Scientist: The target is a thioredoxin domain-containing protein.

Target sequence: MSLIQVGAVAPNFSVKDNNDKPLSLSDFKGKKVLLSWHPIAWTPVCTDQMRALENNWDKFESMNTVALGFSVDPTPCKKVWAVALGLKNLRIPSDFWPHGKVARDYGIFMEEEGMSQRVNIIIDEKGIVQWVKVYPLSELPDINEVIQVLSTM

Starting minibinder: GEEELSEEERYELAKEYFKDYVEAMEELIEYLEEEDPELYEIILKIYRKNKRLMLEYFEEYEENV

Here is the predicted structure of the unmutated complex.
């Protein structure tokens, strides 16, 4: 699968978050959605990435935006991690089963590694992809870059 | 927990959930070894890395209390 392109209709997904609650992209029609993907839970870069989302939750909300922290890790792993990080608002859904299906639909699954690339994707209120950035695995995305993009939308 | 758990309360809850994670994953991995060997290898790799990182989190916490 090739990387999702700006202007594409964002593929829908139906997954569970860190609290075993269902979550579908279609639930967010009328809001902007930030899909913030990390390769694997618990690593330092992934942890910092999720903390940046949580720490900016009010800012996202003020811009009519929902942020989601995606990875292929199973729901029980995401549950432990969310508690350890003290997440209050950020939902960190699981693309574990079928393994990597959502990542494949967005063209960001690394078949050899069995996990996603690090990617930020912004989907507009109508479900259309408006911005995609792939990061080196070792790079912490700059949250202010994402906020700036959202502010122009 | 309530709206805001203390660091100690989060630690204890994380330990409870970690036991659930290990039990669930080991059961799944045992099933996959026979039923889907290619997926088994991928899931086992993820499990081992997640487990190691979680154990490091617990170790670091206990060393500092």
């Amino acid at each position: 699968m090739s990387l999702i392109q700006v202007g594409a209709v964002a593929p829908n997904f139906s997954v569970k978050d860190n609290n075993d609650k269902p979550l579908s992209l279609s639930d967010f029609k009328g809001k902007k959605v930030l899909l913030s993907w990390h390769p694997i839970a618990w690593t330092p870069v992934c942890t910092d990435q999720m903390r940046a989302l949580e720490n900016n939750w009010d800012k996202f909300e003020s811009m009519n935006t929902v942020a989601l922290g995606f990875s292929v890790d199973p729901t029980p792993c995401k549950k432990v991690w969310a508690v350890a990080l003290g997440l209050k608002n950020l939902r960190i859904p699981s693309d574990f089963w079928p393994h990597g299906k959502v990542a494949r639909d967005y063209g960001i699954f690394m078949e050899e590694e069995g996990m996603s690339q690090r990617v930020n994707i912004i989907i507009d209120e109508k479900g259309i992809v408006q911005w995609v950035k792939v990061y080196p695995l070792s790079e912490l995305p700059d949250i202010n870059e994402v906020i700036q993009v959202l502010s122009t939308m | 927990g309530e709206e805001e758990l203390s660091e100690e309360e989060r630690y204890e809850l994380a330990k409870e959930y970690f036991k659930d994670y290990v039990e669930a994953m080991e059961e799944l991995i045992e099933y996959l070894e026979e039923e889907d060997p290619e997926l088994y290898e991928i899931i086992l790799k993820i499990y081992r890395k997640n487990k190691r990182l979680m154990l490091e989190y617990f170790e670091e916490y206990e060393e500092n209390v």

All structures and binding effects here are computed rather than measured.

In the first trial, do E4W and M25V hurt binding?

Colleague: Yes, predicted binding suffers badly. The binder's loop residue Glu4 forms a salt bridge with target Lys88, which uncharged tryptophan cannot keep. In helix 1, Met25 lies against target Pro74 and Phe96, while the shorter valine only grazes Pro74. Either loss could be responsible.

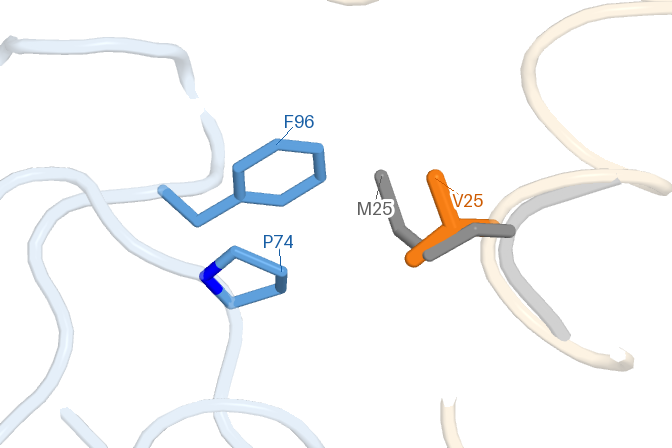
M25V near target Pro74 and Phe96, with the old side chain gray, the new one orange and target residues blue. The close-ups each come from a single predicted structure, whose polar contacts are dashed; the text follows the consensus of the predictions, so the two can differ.

Scientist: Do Y17I and M54L improve recognition of the target?

Colleague: No, predicted recognition is far worse, with no reliable pose. In the parent sequence, Tyr17 in helix 1 covers target Lys79, Val80 and Val83, and Met54 in helix 2 meets target Trp42, Cys77 and Val80. Both replacements stay hydrophobic, so shape may be the problem.

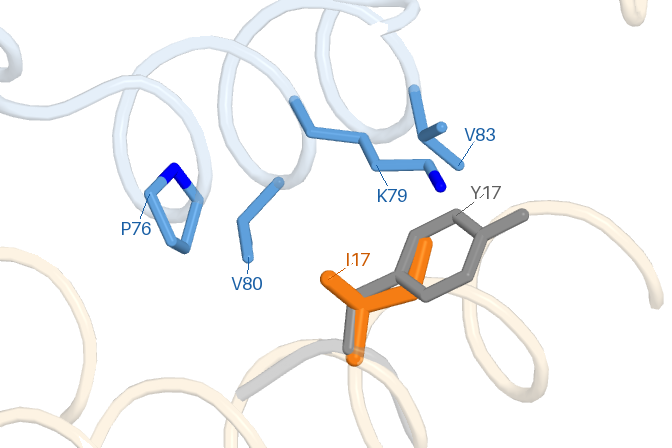
Y17I with target Pro76, Lys79, Val80 and Val83.

Scientist: Is weaker binding predicted with I42L and I43L?

Colleague: Yes, much weaker binding is predicted. These helix 2 positions keep their partners, target Gly114 for residue 42 and target Phe96 and His99 for residue 43. Binder Asn50 even gains target Ile40, so the contacts don't explain the drop.

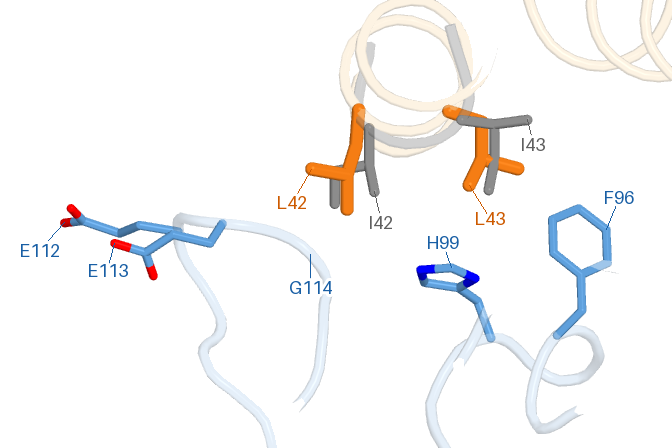
I42L and I43L with target Phe96, His99 and Gly114.

Scientist: With R10A and I43V, is binding tightened or loosened?

Colleague: Greatly loosened, by the look of the prediction. Arg10 in helix 1 hydrogen-bonds to the backbone of target Val83 and rests against Val83 and Gly86, whereas alanine hardly reaches Val83. Binder Val43 keeps target Phe96 but loses His99, and binder Met25 slips off Phe96. Both ends of the interface thin out.

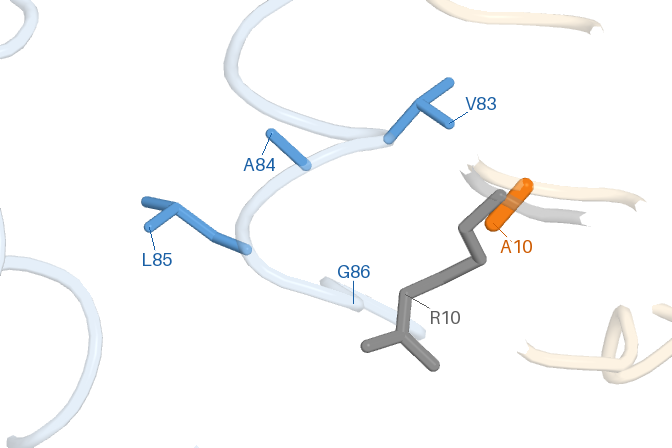
R10A with target Val83, Ala84 and Gly86.

Scientist: Do I46V and L53A compromise binding relative to the parent sequence?

Colleague: Yes, severely, in the prediction. Both shrink side chains on helix 2. Ile46 sits against target Ile40, which valine only brushes. Leu53 spans target Trp42 and Thr43, but alanine retains just Trp42. Binder Leu39 also loses target His99. The smaller residues probably leave this surface underfilled.

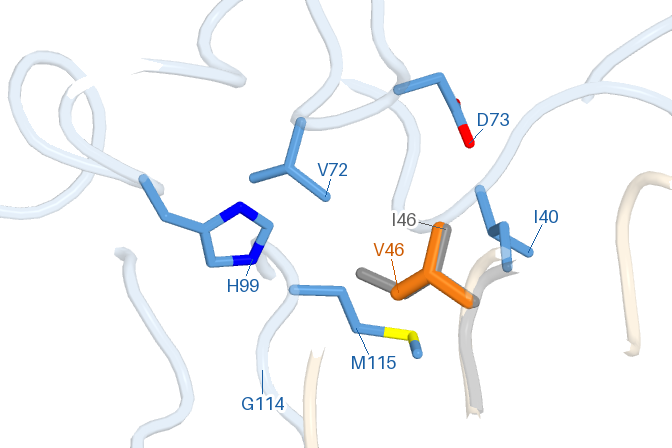
I46V with target Ile40, Asp73 and Gly114.

Scientist: Does the variant with N50Y and Y57V enhance binding?

Colleague: No, it sharply reduces predicted binding and has no dependable pose. In the parent sequence, helix 2's Asn50 hydrogen-bonds to target Asp73 and touches Cys77, while binder Tyr57 lies on target Trp42 and Ala84. A ring may crowd position 50, or valine may cover too little at 57.

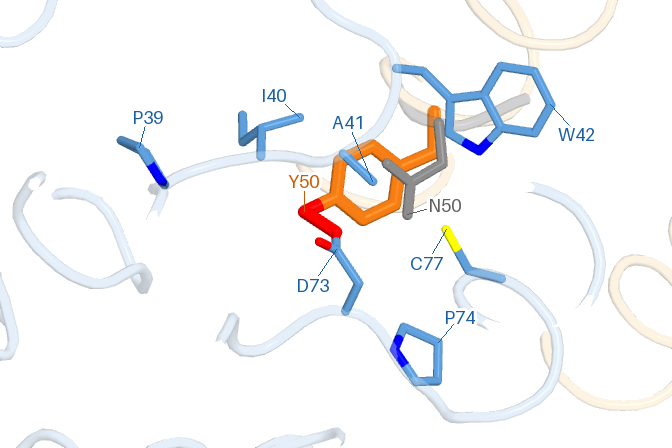
N50Y with target Ile40, Asp73 and Cys77.

Scientist: Do G1M and E27D hurt binding?

Colleague: No, predicted binding is essentially unchanged. Neither the binder's first residue nor position 27 in helix 1 has a lasting target contact, before or after.

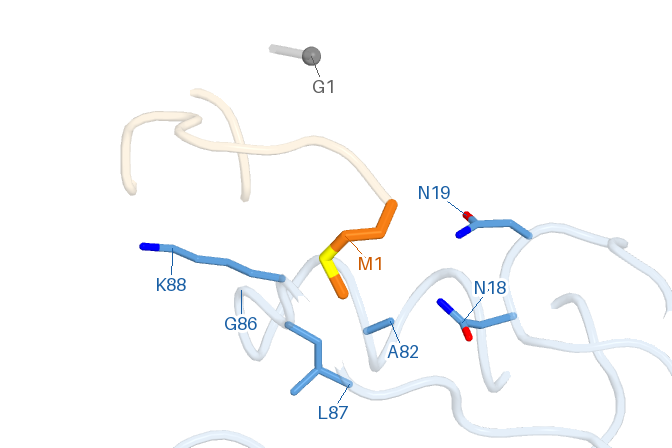
G1M near target Asn18, Asn19 and Lys88, with the old binder laid onto the new pose.

Scientist: Do I43V and Y57N confer better recognition?

Colleague: No, modelled recognition worsens. Binder Val43 again loses target His99. Binder Asn57 stays on target Trp42 and hydrogen-bonds to its backbone, but gives up Ala84. Elsewhere, binder Arg10 gains a backbone hydrogen bond to target Ala84 and binder Ile42 reaches His99, while binder Ile46 and Leu53 lose target Ile40 and Thr43, respectively. The new bonds apparently don't repay the lost packing.

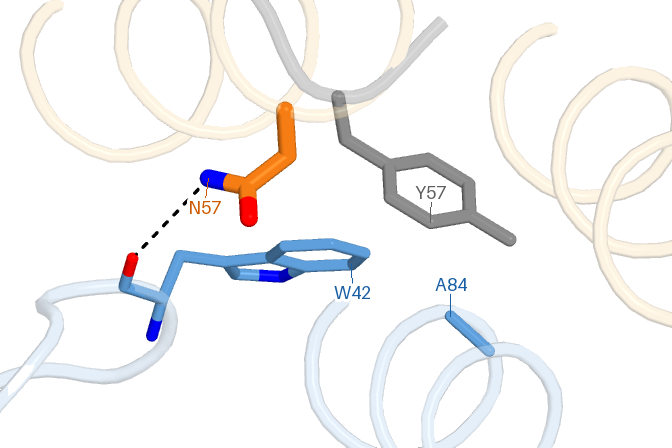
Y57N with target Trp42 and Ala84.

Scientist: Is the variant with Y17L and Y21I expected to bind less well than the parent sequence?

Colleague: Yes, far weaker binding is expected, and no convincing pose emerges. Binder Tyr21, on target Pro76 and Cys77, sits one turn from Tyr17, and together they cover a stretch of target helix. Branched aliphatic side chains probably cannot replace those broad, flat rings.

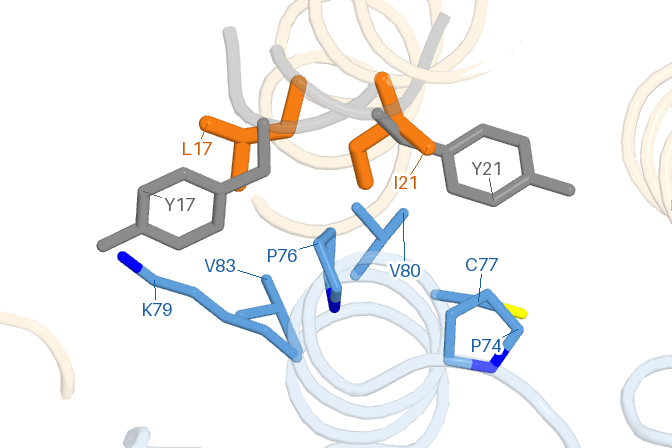
Y17L and Y21I with target Pro76, Cys77, Lys79, Val80 and Val83.

Scientist: Do A24F and I46L tighten or loosen binding?

Colleague: They tighten it, going by the prediction, and this variant becomes the parent sequence. Ala24 in helix 1 has no steady partner, but phenylalanine reaches target Pro74, Pro76 and Phe96, rings that suit an aromatic neighbor. Binder Leu46 trades firm contact with target Ile40 for light touches there and around Val72, His99 and Gly114. Binder Ile42 leaves target Gly114, and binder Asn50 exchanges Cys77 for Ile40. The added ring is a plausible cause, though neither edit appears alone.

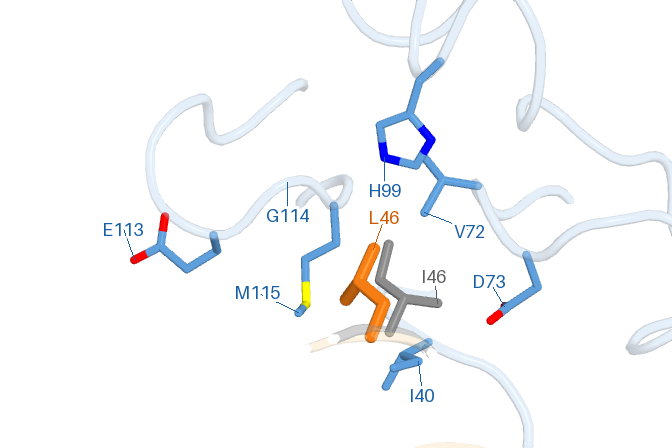
I46L with target Ile40, Val72, His99 and Gly114.

Scientist: Do Y21I and L39V compromise binding relative to this new parent sequence?

Colleague: Yes, the predicted loss is large, with no trustworthy pose. The edits remove the binder's ring from target Pro76 and Cys77 and shorten Leu39 in helix 2, which normally meets target Trp97 and His99. Both Ile21 variants lose the pose, which casts suspicion on that edit without isolating it.

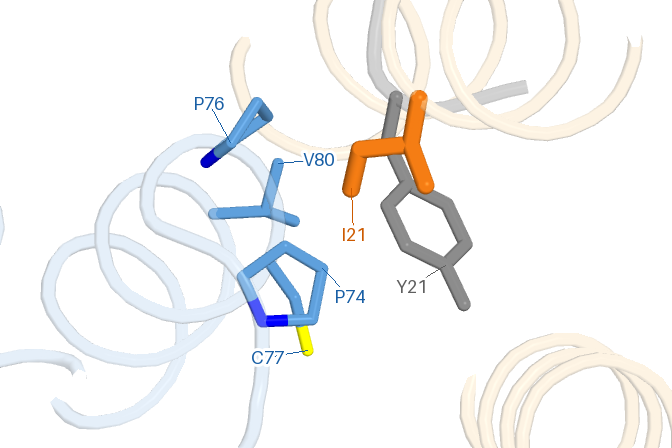
Y21I with target Pro74, Pro76, Cys77 and Val80.

Scientist: Do E3S and N50E enhance binding?

Colleague: Yes, they enhance predicted binding, and both enter the parent sequence. In the binder's opening loop, Glu3 has no steady contact, while serine settles against target Lys88. Binder Asn50, by now touching target Ile40 and hydrogen-bonding to the Ala41 backbone, gives way to a glutamate that contacts Ile40, Asp73 and Cys77. Binder Leu46 gains target Phe96, though binder Phe24 loses Pro74 and Met54 loses Cys77.

Glu50 puts negative charge near target Asp73, normally a penalty. Its longer reach may compensate, or Ser3 may supply the benefit.

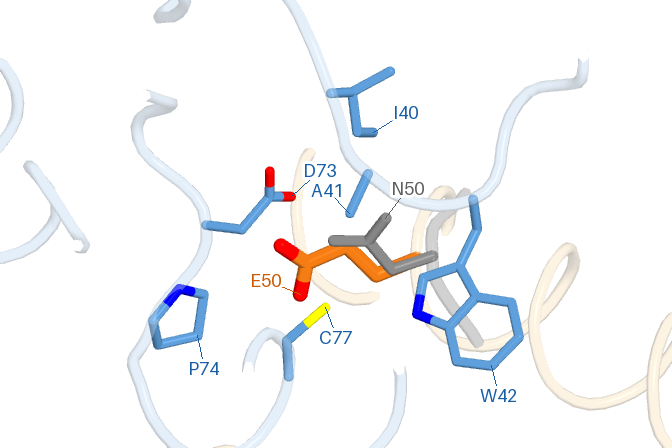
N50E with target Ile40, Ala41, Asp73 and Cys77.

Scientist: Do E2Y and K49I hurt binding?

Colleague: No, computed binding hardly moves. The binder's loop residue Glu2 only skims target Val83. Tyrosine lies against target Ala82, Val83 and Gly86, hydrogen-bonds to Asn19, and makes a backbone-to-backbone bond with Leu87. In helix 2, Ile49 touches target Ile40 as lysine does. The extra contacts bring no net gain, and the parent sequence stands.

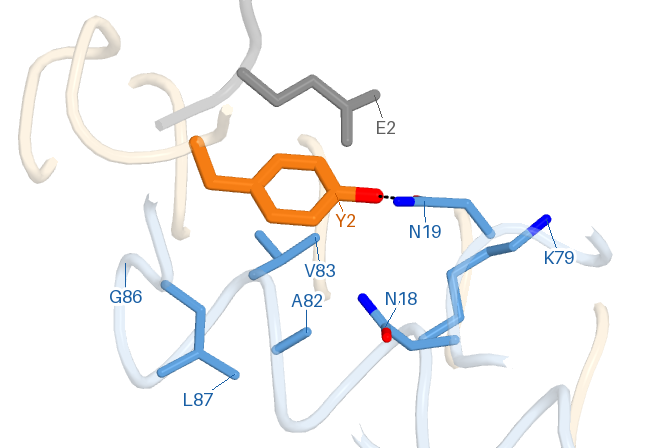
E2Y with target Asn19, Ala82, Val83, Gly86 and Leu87.

Scientist: Does E2Y with M54I improve recognition?

Colleague: No, predicted recognition is unaffected. Binder Tyr2 makes those contacts again, apart from the Leu87 bond. Binder Ile54 keeps target Trp42 but loses methionine's contact with Val80. Either that matters little or the two edits cancel.

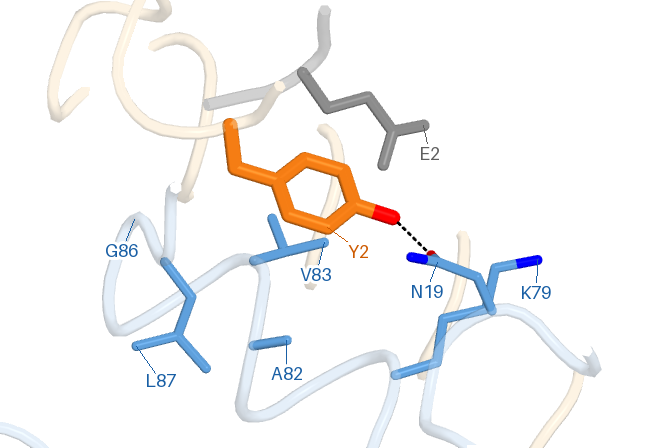
E2Y with target Asn19, Ala82, Val83 and Gly86.

Scientist: Is weaker binding expected from E2Y with E27G?

Colleague: No, comparable binding is predicted. Binder Tyr2 occupies the same patch, and position 27 stays off the target. Binder Phe24 regains target Pro74 while Tyr17 loses Val80. Across these pairings Tyr2 shows no advantage, perhaps because pinning down a flexible terminus has a cost.

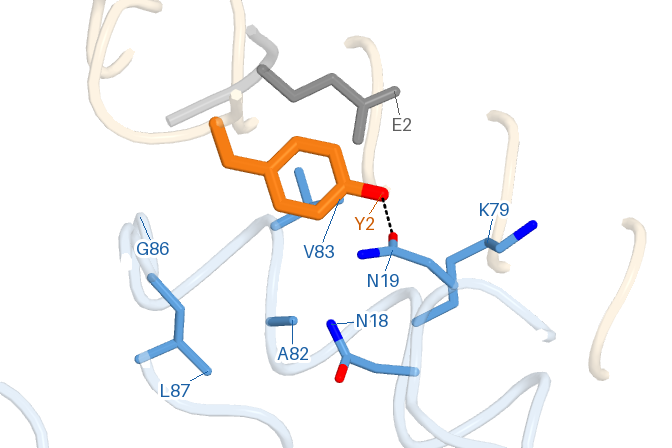
E2Y with target Asn19, Lys79, Ala82, Val83 and Gly86.

Scientist: With G1N and Y21F, is binding tightened or loosened?

Colleague: Seemingly neither, in the prediction. Binder residue 1 still has no steady partner. Binder Phe21 keeps target Pro76 and Cys77, and binder Met54 regains Cys77. Set beside the Ile21 variants, this suggests that the ring matters and the hydroxyl is dispensable.

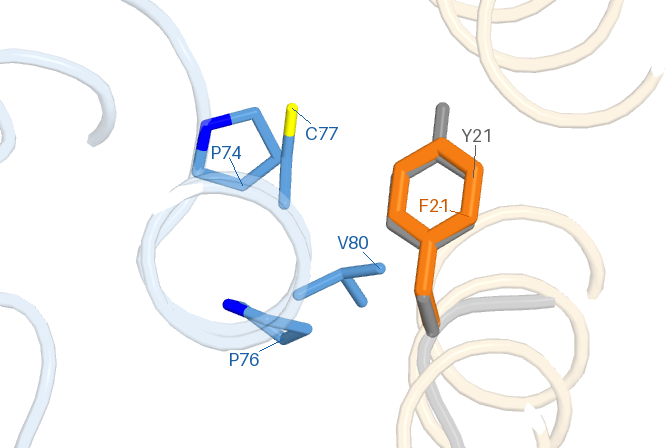
Y21F with target Pro74, Pro76, Cys77 and Val80.

Scientist: Which design is best overall?

Colleague: The one carrying E3S, A24F, I46L and N50E. It is predicted to bind far better than the starting design, with a confidently modelled interface.

Final sequence: GESELSEEERYELAKEYFKDYVEFMEELIEYLEEEDPELYEIILKLYRKEKRLMLEYFEEYEENV

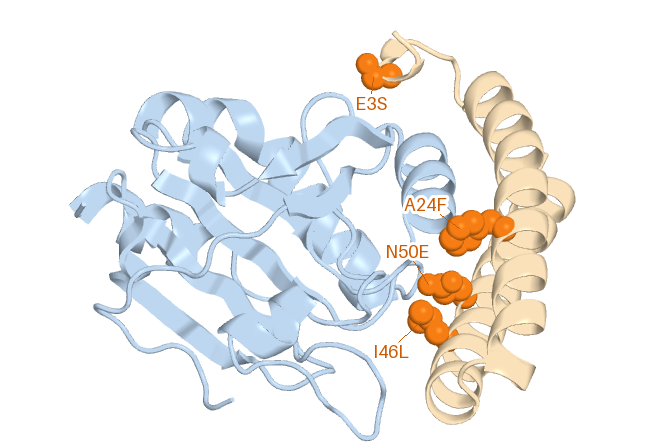
The final complex, with the target pale blue, the binder pale orange and side chains that differ from the start as orange spheres.

Scientist: So what does this target want from a binder?

Colleague: The predictions favor broad hydrophobic coverage from both helices, though paired edits leave individual contributions uncertain. On helix 1, they favor aromatics at 17, 21 and 24, facing the target's Pro76-to-Val83 stretch and Phe96. Met25 adds reach to target Pro74 and Phe96, and Arg10 supplies a backbone hydrogen bond.

On helix 2, they favor Leu39 and Ile43 around target Phe96, Trp97 and His99, Leu46 and Glu50 by target Ile40, and substantial nonpolar surfaces at 53, 54 and 57 against target Trp42. In the loop, Ser3 contacts target Lys88, while binder positions 1, 2 and 27 appear tolerant.

The predictions argue against shrinking the core side chains, replacing rings with branched residues, or assuming leucine and isoleucine are interchangeable. Tyrosine at 50 is suspect, and extra contacts at the edge need not improve predicted binding.